# Fitting a nanobody to an ArsR/SmtB family transcription factor

This site posed a problem of mixed chemistry. Its helices presented leucines, alanines and a valine alongside charged arginines and glutamates, so a binder had to cover greasy surface without stranding polar groups away from water. The target was an ArsR/SmtB family transcription factor from Actinomycetes, possibly a single domain of it, and the binder was a nanobody.

Target sequence: MLGRARAGLLEALRSPATTTELARALGVTPSAVSQHLRVLREAGLAERERSGRHVVHGITALGTSLLA

Starting nanobody: QVQLVESGGGSVQAGGSLRLSCVASGDTPRVKLLGWFRQAPGKEREGVAALIVVLGKAYYADSVKGRFTVSLDNAKNTVYLQMNSLKPEDTALYYCAAQQGRIKGLFSVEEFDYWGQGTQVTVSA

In silico complex, binder last:
């Protein structure tokens, strides 16, 4: 079921968001979201960017293509 | 740093089924994509199926959709290819392959880092 949770997170990343926003949207803890995001980044499906004091997460071009 | 060993090949009549296994060992936590490829005599190696490990999502070549299914047993580090409704055209040497780290493409032979020795599948009319 972790793969299903990560697929749902990848769908949510079509709109860039912070860890807290993703946790709220998906009804899971920020810690769980952070772990999933790291795995998705390591696979090249998600990326992050610092925007001031916040980290914003988004989907990569490869990640988008896998959802189509 | 990753070793892949296929098994389960053999001879069957058209319409039959086979299940291939591929056991992975070594630095497997960094493997993010597992693929099945095949090569018929005189032909180029072609992608058959791919599994995005982190998503648990599988992708298939058009020629095998609906007939072949990929699955993963994480506890055994084993990926399976269930091949149903086999045709003579499926006759080939089947390879298990892996991409470590960032995924670069699902079916491009040159982007897969590790390969098994292959297991022969022969489908008679």
């Amino acid at each position: 079921m972790l793969g299903r949770a990560r697929a749902g997170l990848l769908e949510a990343l079509r709109s860039p968001a912070t860890t807290t926003e993703l946790a709220r949207a998906l009804g899971v803890t920020p810690s769980a979201v952070s772990q999933h995001l790291r795995v998705l980044r390591e696979a090249g499906l998600a990326e992050r960017e610092r925007s001031g004091r916040h980290v914003v997460h988004g989907i990569t071009a490869l990640g988008t293509s896998l959802l189509a | 740093q990753v070793q892949l060993v296929e098994s389960g090949g053999g001879s069957v009549q058209a319409g039959g089924s086979l299940r291939l296994s591929c056991v992975a060992s070594g630095d497997t936590p960094r493997v993010k994509l597992l693929g099945w490829f095949r090569q018929a005599p005189g032909k180029e190696r072609e992608g058959v199926a791919a599994l995005i490990v982190v998503l648990g999502k599988a992708y298939y070549a058009d020629s095998v959709k609906g007939r072949f299914t990929v699955s993963l047993d994480n506890a055994k580090n084993t990926v399976y290819l269930q091949m149903n409704s086999l045709k003579p055209e499926d006759t080939a040497l089947y390879y298990c392959a892996a991409q470590q780290g960032r995924i670069k493409g699902l079916f491009s032979v040159e982007e897969f880092d590790y390969w098994g020795q292959g297991t022969q599948v022969t489908v008679s009319a």

Nothing was tested at the bench; all structures and effects on binding were computed. Residues are numbered sequentially along each chain, not by an antibody scheme, and belong to the binder unless identified as the target's.

Initially, Lys32 in CDR1 formed a salt bridge with target Glu42. In CDR2, Ile52, Val54, Leu55 and Tyr59 met mostly nonpolar side chains, while CDR3 contributed Arg102, Ile103 and Leu106. Each mutant was compared with the parent sequence, meaning the best design up to that point.

1. Once Leu55His was made, the binder was predicted to grip the target more loosely than the parent sequence did. Leu55 had rested against target Arg6, Ala7 and Leu45, whereas the mutant could not be placed reliably. A polar imidazole ring probably suited this largely aliphatic patch less well, and leucine stayed.

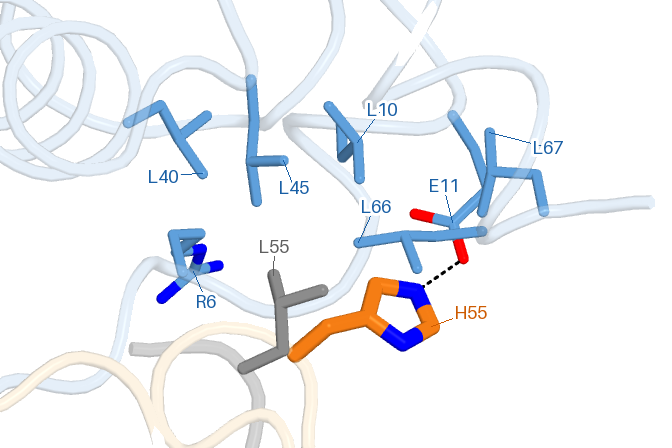
Leu55His is shown near target Arg6, Leu10 and Leu45, with the old side chain gray, the new one orange and target residues blue. In every panel, a dashed line is a polar contact in that particular model; the discussion ignores those that don't recur across predictions.

2. With Ile52Val, predicted affinity climbed sharply. Both side chains touched target Leu66 from CDR2, but with valine present, Leu55 reached that leucine too. Removing one methylene group may have let the loop settle more closely around it. This mutant became the parent sequence.

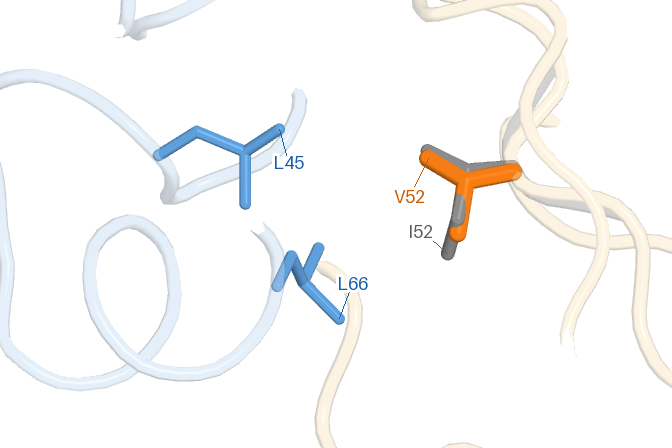
Ile52Val is shown beside target Leu45 and Leu66.

3. Lys32Ile/Gly101Val probably left the binder holding much less tightly, according to the prediction. Ile32 kept contact with target Ala43 but lost the salt bridge to target Glu42, and Val101 in CDR3 only grazed those residues, as glycine had. Elsewhere, Val54 lost target Ala43 and Ile103 gained target Leu45. The branched side chains may have disturbed the loops, but neither change could be blamed separately.

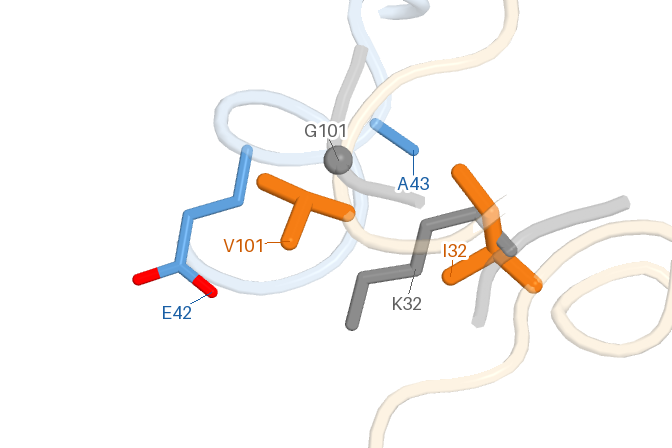
Lys32Ile/Gly101Val is shown with target Glu42 and Ala43.

4. Once Val52Ile/Arg102His/Ile103Val was made, the modelled grip was far looser than that of the parent sequence. Arg102 had leaned on target Gly44, while Ile103 had touched target Leu62 and shared a backbone hydrogen bond with target Ala43. No dependable complex emerged for the mutant. Undoing the favorable valine at position 52 probably contributed, leaving the cost of the CDR3 changes unknown.

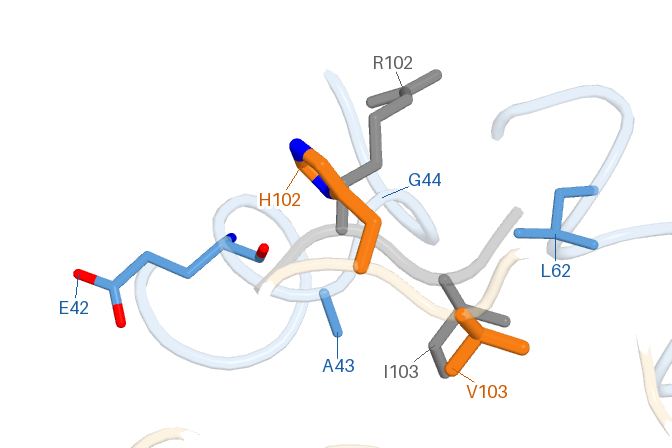
Arg102His/Ile103Val is shown near target Glu42, Ala43, Gly44 and Leu62.

5. With Lys32Val/Val54Tyr/Lys57Arg, computed affinity fell steeply. Val32 gave up the salt bridge. Val54 had covered target Val39 and Ala43; tyrosine kept the former, reached target Arg6 and Leu40, and hydrogen-bonded to target His36. Arg57 bonded to the backbone of target Leu66, Leu67 and Ala68. However, the binder shifted, and Leu55 lost target Arg6 and Ala7. The new contacts may have come at the expense of better ones.

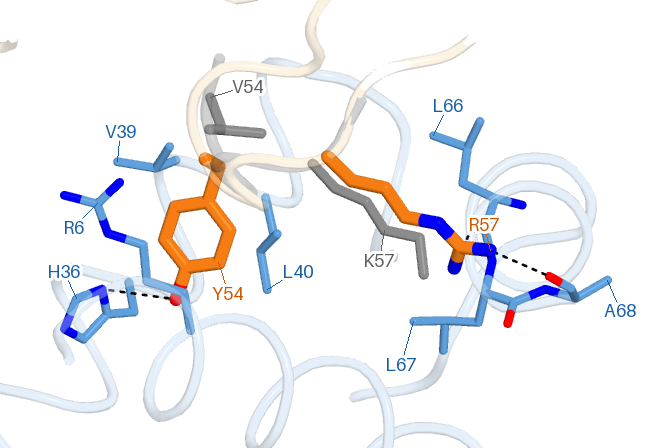
Val54Tyr/Lys57Arg is shown with target Arg6, His36, Val39 and Leu66 through Ala68.

6. Val52Ile/Ile103Pro/Glu111Asp was expected to leave the binder attached much less tightly. The mutant had no trustworthy placement. Proline lacks an amide hydrogen and restricts the backbone, so it may have upset the pairing between position 103 and target Ala43. Yet the less favorable Ile52 had also returned, and Glu111, which had no stable target contact, had changed as well.

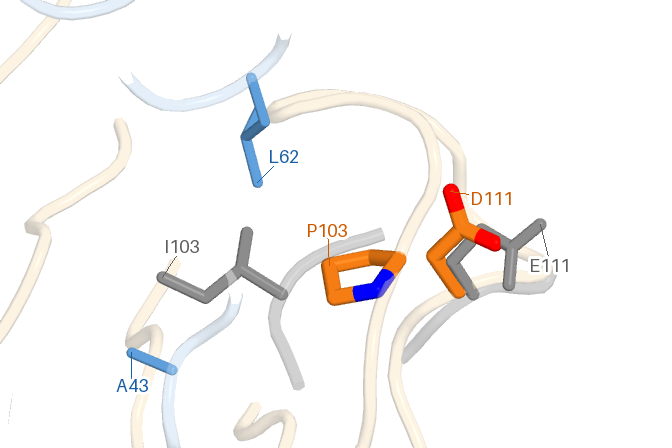
Ile103Pro/Glu111Asp is overlaid on the earlier design's pose, with target Ala43 and Leu62.

7. Once Tyr59Arg/Ile103Val was made, the binder was predicted to grip far more loosely. Tyr59 had both lain against target Leu66 and hydrogen-bonded to its backbone, and Ile103 had covered target Leu62. Exchanging a ring for a flexible cation while shortening the isoleucine could have weakened both spots, although the mutant's position was too uncertain to show this.

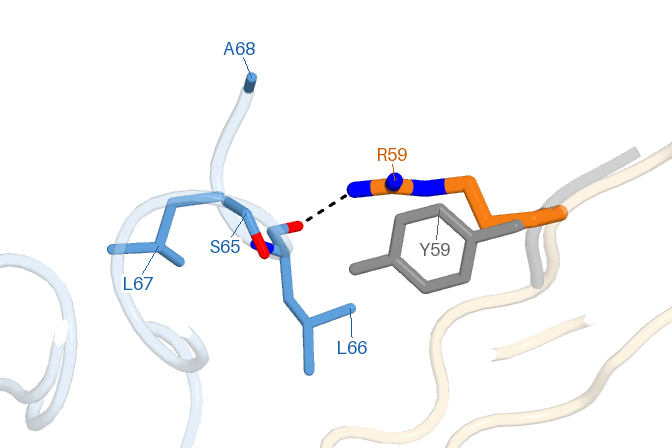
Tyr59Arg is shown beside target Ser65, Leu66, Leu67 and Ala68.

8. With Val54Lys/Lys57Val, predicted affinity dropped a long way. Val54 had sat on target Val39 and Ala43, whereas Lys57 had only brushed target Leu66. No convincing bound arrangement was found afterward. Placing a long, charged side chain on a small nonpolar patch was a plausible cause, though that change was not isolated.

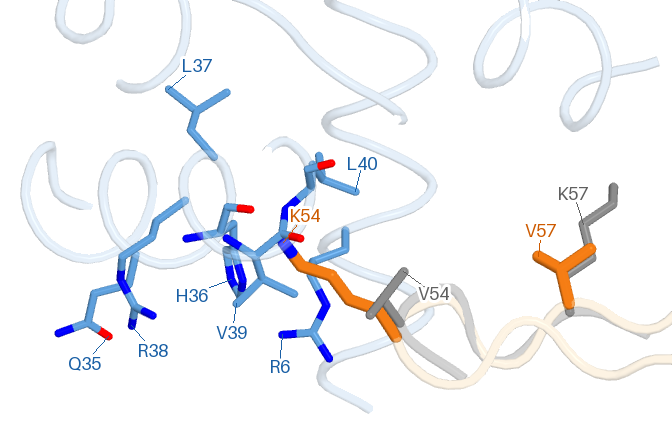
Val54Lys/Lys57Val is overlaid on the earlier design's pose, near target Arg6 and Gln35 through Leu40.

9. Leu55Ile/Arg102Thr/Ile103Gly probably left binding much weaker, as modelled. In the parent sequence, Leu55 touched target Arg6, Ala7, Leu10, Leu45 and Leu66. Isoleucine moved the side-chain branch toward the backbone, while Gly103 had no side chain to offer target Leu62. The mutant could not be positioned with confidence, perhaps because CDR2 and CDR3 both fitted less well.

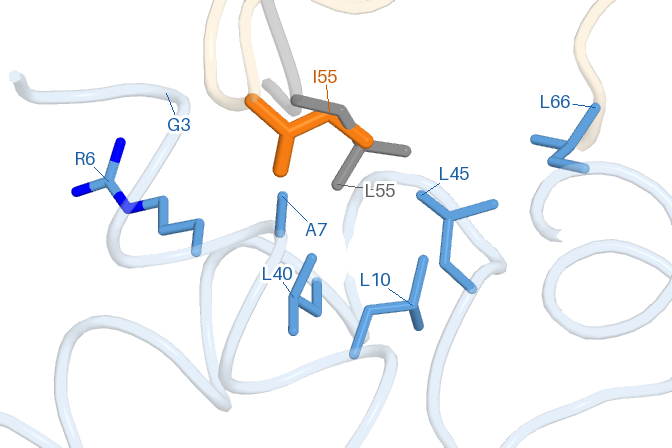
Leu55Ile is shown among target Arg6, Ala7, Leu10, Leu45 and Leu66.

10. Once Lys32Ser/Lys57Arg was made, the binder was predicted to grip more tightly than the parent sequence did. Ser32 only skimmed target Ala43 and made no salt bridge, so that ion pair was evidently dispensable here. Arg57 hydrogen-bonded to the backbone of target Leu66, which lysine had scarcely reached. Guanidinium groups are good donors to backbone carbonyls, which may explain the gain, but the changes were not separated. Both were carried forward.

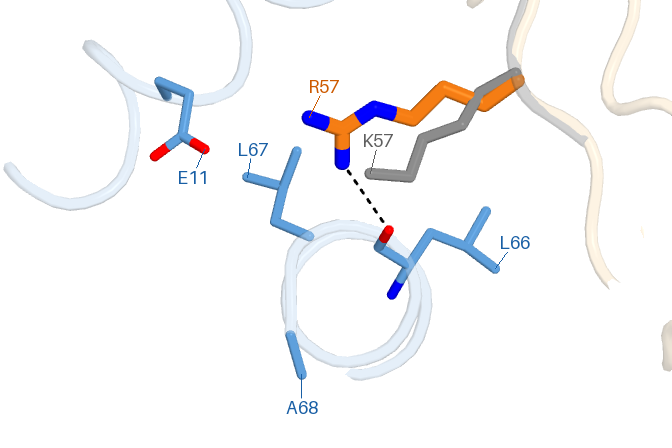
Lys57Arg is shown with target Glu11, Leu66, Leu67 and Ala68.

11. With Val54Trp, computed affinity fell sharply. The indole spread over target Arg6, Leu9, His36, Val39 and Leu40 and hydrogen-bonded to the histidine. However, valine's backbone hydrogen bond to target Arg6 and its contact with target Ala43 were gone. The binder shifted, giving Arg57 extra contacts but pulling Leu55 off target Arg6 and Leu45. This single change suggested that bulk at position 54 unseated the loop.

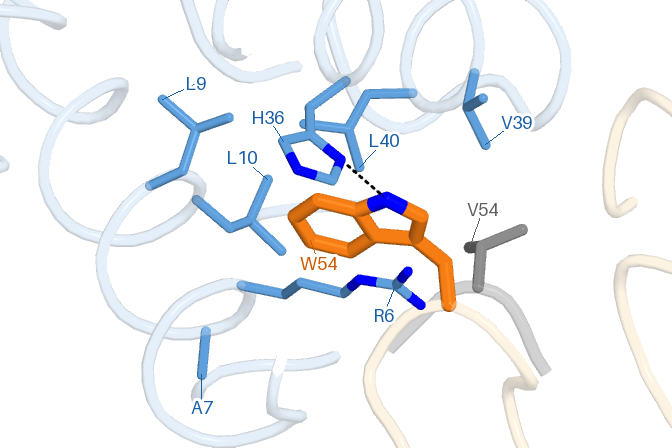
Val54Trp is shown near target Arg6, Leu9, His36, Val39 and Leu40.

12. Arg57Phe/Gly101Lys was expected to leave the binder holding far less tightly. Phe57 lay against target Ala7, Leu66 and Leu67, but its ring could not supply arginine's hydrogen bond. Lys101 hardly met target Glu42 and Ala43, and Val54 lost the latter. Either the missing bond or the loss of a flexible glycine could have been responsible.

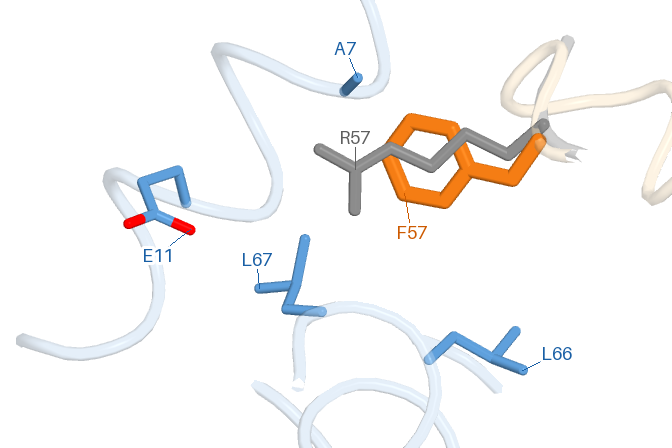
Arg57Phe is shown beside target Ala7, Glu11, Leu66 and Leu67.

13. Once Val53Thr/Gly56Asp/Glu111Asp was made, the modelled grip tightened. In CDR2, Asp56 settled against target Gly3, which glycine had only grazed, while Thr53 lost valine's faint contact with target Arg6. Position 111 in CDR3 had no lasting contact before or after. These small differences did not clearly explain the gain. All three changes entered the parent sequence.

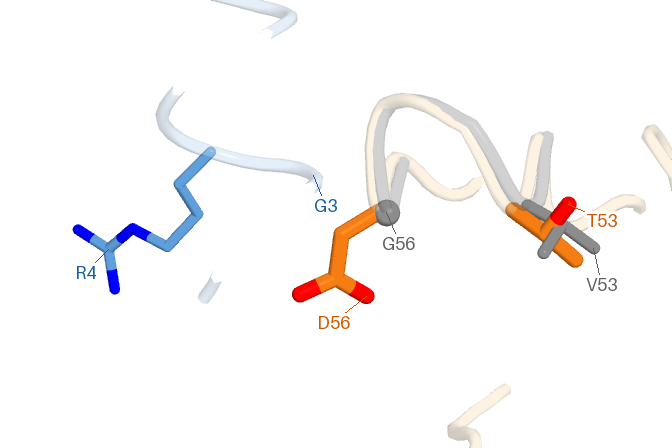
Val53Thr/Gly56Asp is shown with target Gly3 and Arg4.

14. With Val54Tyr/Gly101Lys, predicted affinity declined steeply. Tyr54 again hydrogen-bonded to target His36, and Lys101 now touched target Glu42. Against that, position 54 lost its backbone bond to target Arg6 and its contact with target Ala43, and Asp56 left target Gly3. The result fitted a size limit at position 54, though Lys101 may have shared the blame.

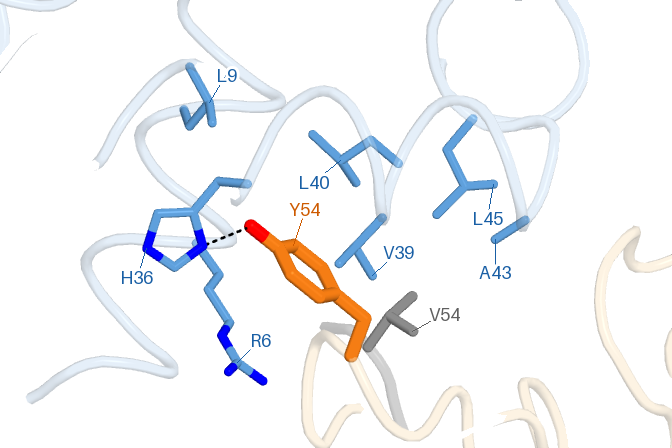
Val54Tyr is shown among target Arg6, His36, Val39, Leu40 and Ala43.

15. Asp56Ser probably left the binder holding about as tightly, by prediction. Serine touched target Gly3 as aspartate had, although Val54 lost target Ala43. A negative charge at position 56 therefore seemed unnecessary, since a small neutral polar residue served about equally well. The parent sequence kept Asp56.

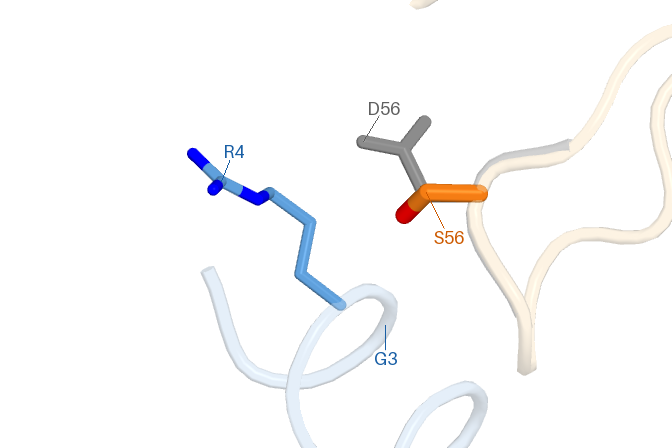
Asp56Ser is shown beside target Gly3 and Arg4.

16. Once Val54Trp was made in this newer parent sequence, the predicted grip was far looser. This time the ring lay over target Val39, Glu42 and Ala43, and the backbone bond to target Arg6 again disappeared. Arg57 gained target Leu67, but Val52 lost target Leu66 and Asp56 lost target Gly3. In either placement, tryptophan apparently fitted only by displacing its neighbors.

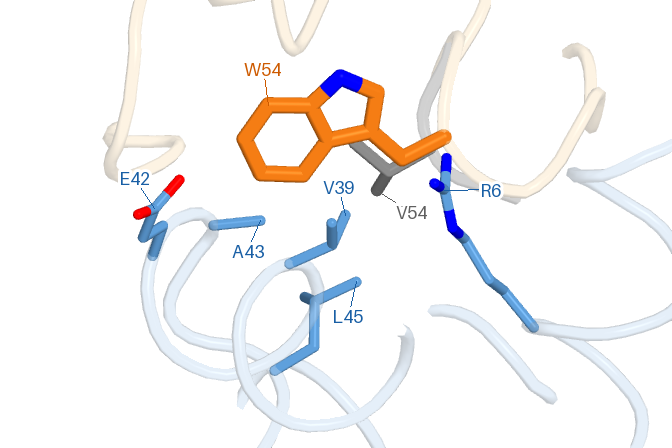
Val54Trp is shown with target Arg6, Val39, Glu42 and Ala43.

17. With Tyr59Phe/Leu106Ser, modelled affinity dropped greatly. Phe59 still touched target Leu66 but lacked the hydroxyl that had bonded to its backbone. Ser106 lost leucine's contact with the same residue, and Leu55 withdrew from it too. Val54 also lost target Ala43, while Arg57 gained a bond to the backbone of target Leu67. Loosening the cluster around target Leu66 was the likeliest explanation.

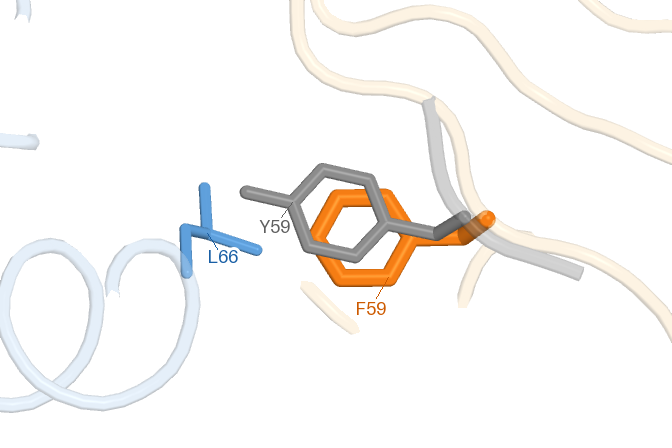
Tyr59Phe is shown beside target Leu66.

18. Val52Glu was expected to leave the binder attached much less tightly. Glutamate still touched target Leu66, but a carboxylate is costly to strip of water beside a leucine. Leu55 lost that same leucine, Val54 moved from target Ala43 to target Leu45, and Asp56 lost target Gly3. New contacts between Arg57 and target Leu67 apparently did not compensate.

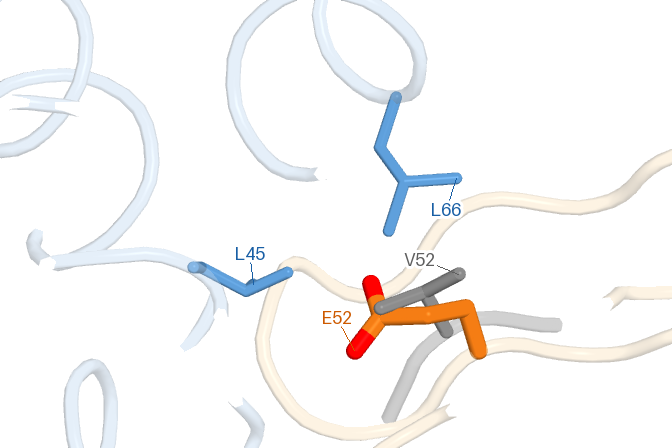
Val52Glu is shown near target Leu45 and Leu66.

19. Once Ser32Gly/Tyr59Phe was made, the binder was predicted to grip more loosely than the parent sequence did. Gly32 lost serine's light touch on target Ala43, and Phe59 again met target Leu66 without the hydrogen bond. This hinted that the hydroxyl mattered, without isolating it. The loss was milder than in mutant 17, consistent with a benefit from retaining Leu106.

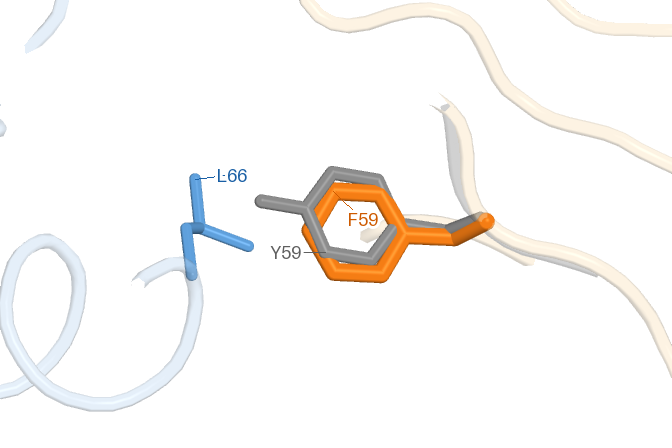
Tyr59Phe is shown with target Leu66.

The best design overall was mutant 13, which carried Lys32Ser/Ile52Val/Val53Thr/Gly56Asp/Lys57Arg/Glu111Asp. It was predicted to bind far better than the starting nanobody, and its interface was modelled with confidence.

Final sequence: QVQLVESGGGSVQAGGSLRLSCVASGDTPRVSLLGWFRQAPGKEREGVAALVTVLDRAYYADSVKGRFTVSLDNAKNTVYLQMNSLKPEDTALYYCAAQQGRIKGLFSVEDFDYWGQGTQVTVSA

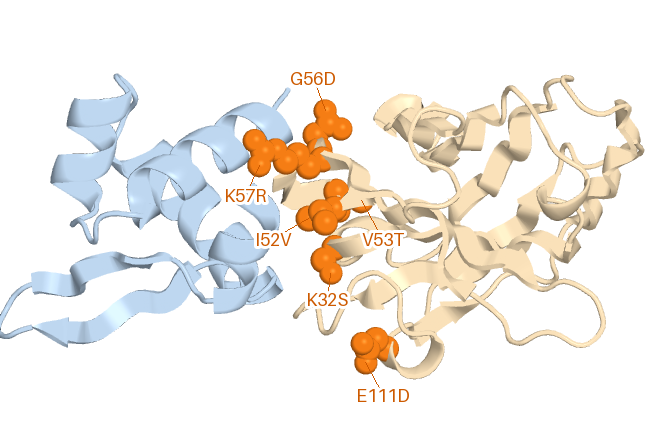
The whole final complex is shown with the target pale blue, the binder pale orange and the side chains that differ from the start as orange spheres.

The predictions favored a binder that surrounded target Leu66 with nonpolar side chains from Val52, Leu55, Tyr59 and Leu106. Position 52 did best small and uncharged, with valine well ahead of isoleucine and glutamate. Compact Val54 suited target Val39 and Ala43, and Leu55 linked the patch around target Ala7 to target Leu45 and Leu66. On weaker evidence from combined changes, they favored hydrogen-bond donors at Arg57 and Tyr59 for the backbone of target Leu66, and Ile103 against target Leu62. The backbones of Arg102 and Ile103 paired with those of target Glu42 and Ala43. Position 56 accepted aspartate or serine, and position 32 did not require a salt bridge.

The predictions argued against a negative charge at position 52, histidine at 55, and large or charged residues at 54. Replacing Gly101, Ile103 or Leu106 also fared badly, though always alongside other changes. Above all, they favored preserving the close fit of CDR2 over reaching more of the target with a bigger side chain at position 54.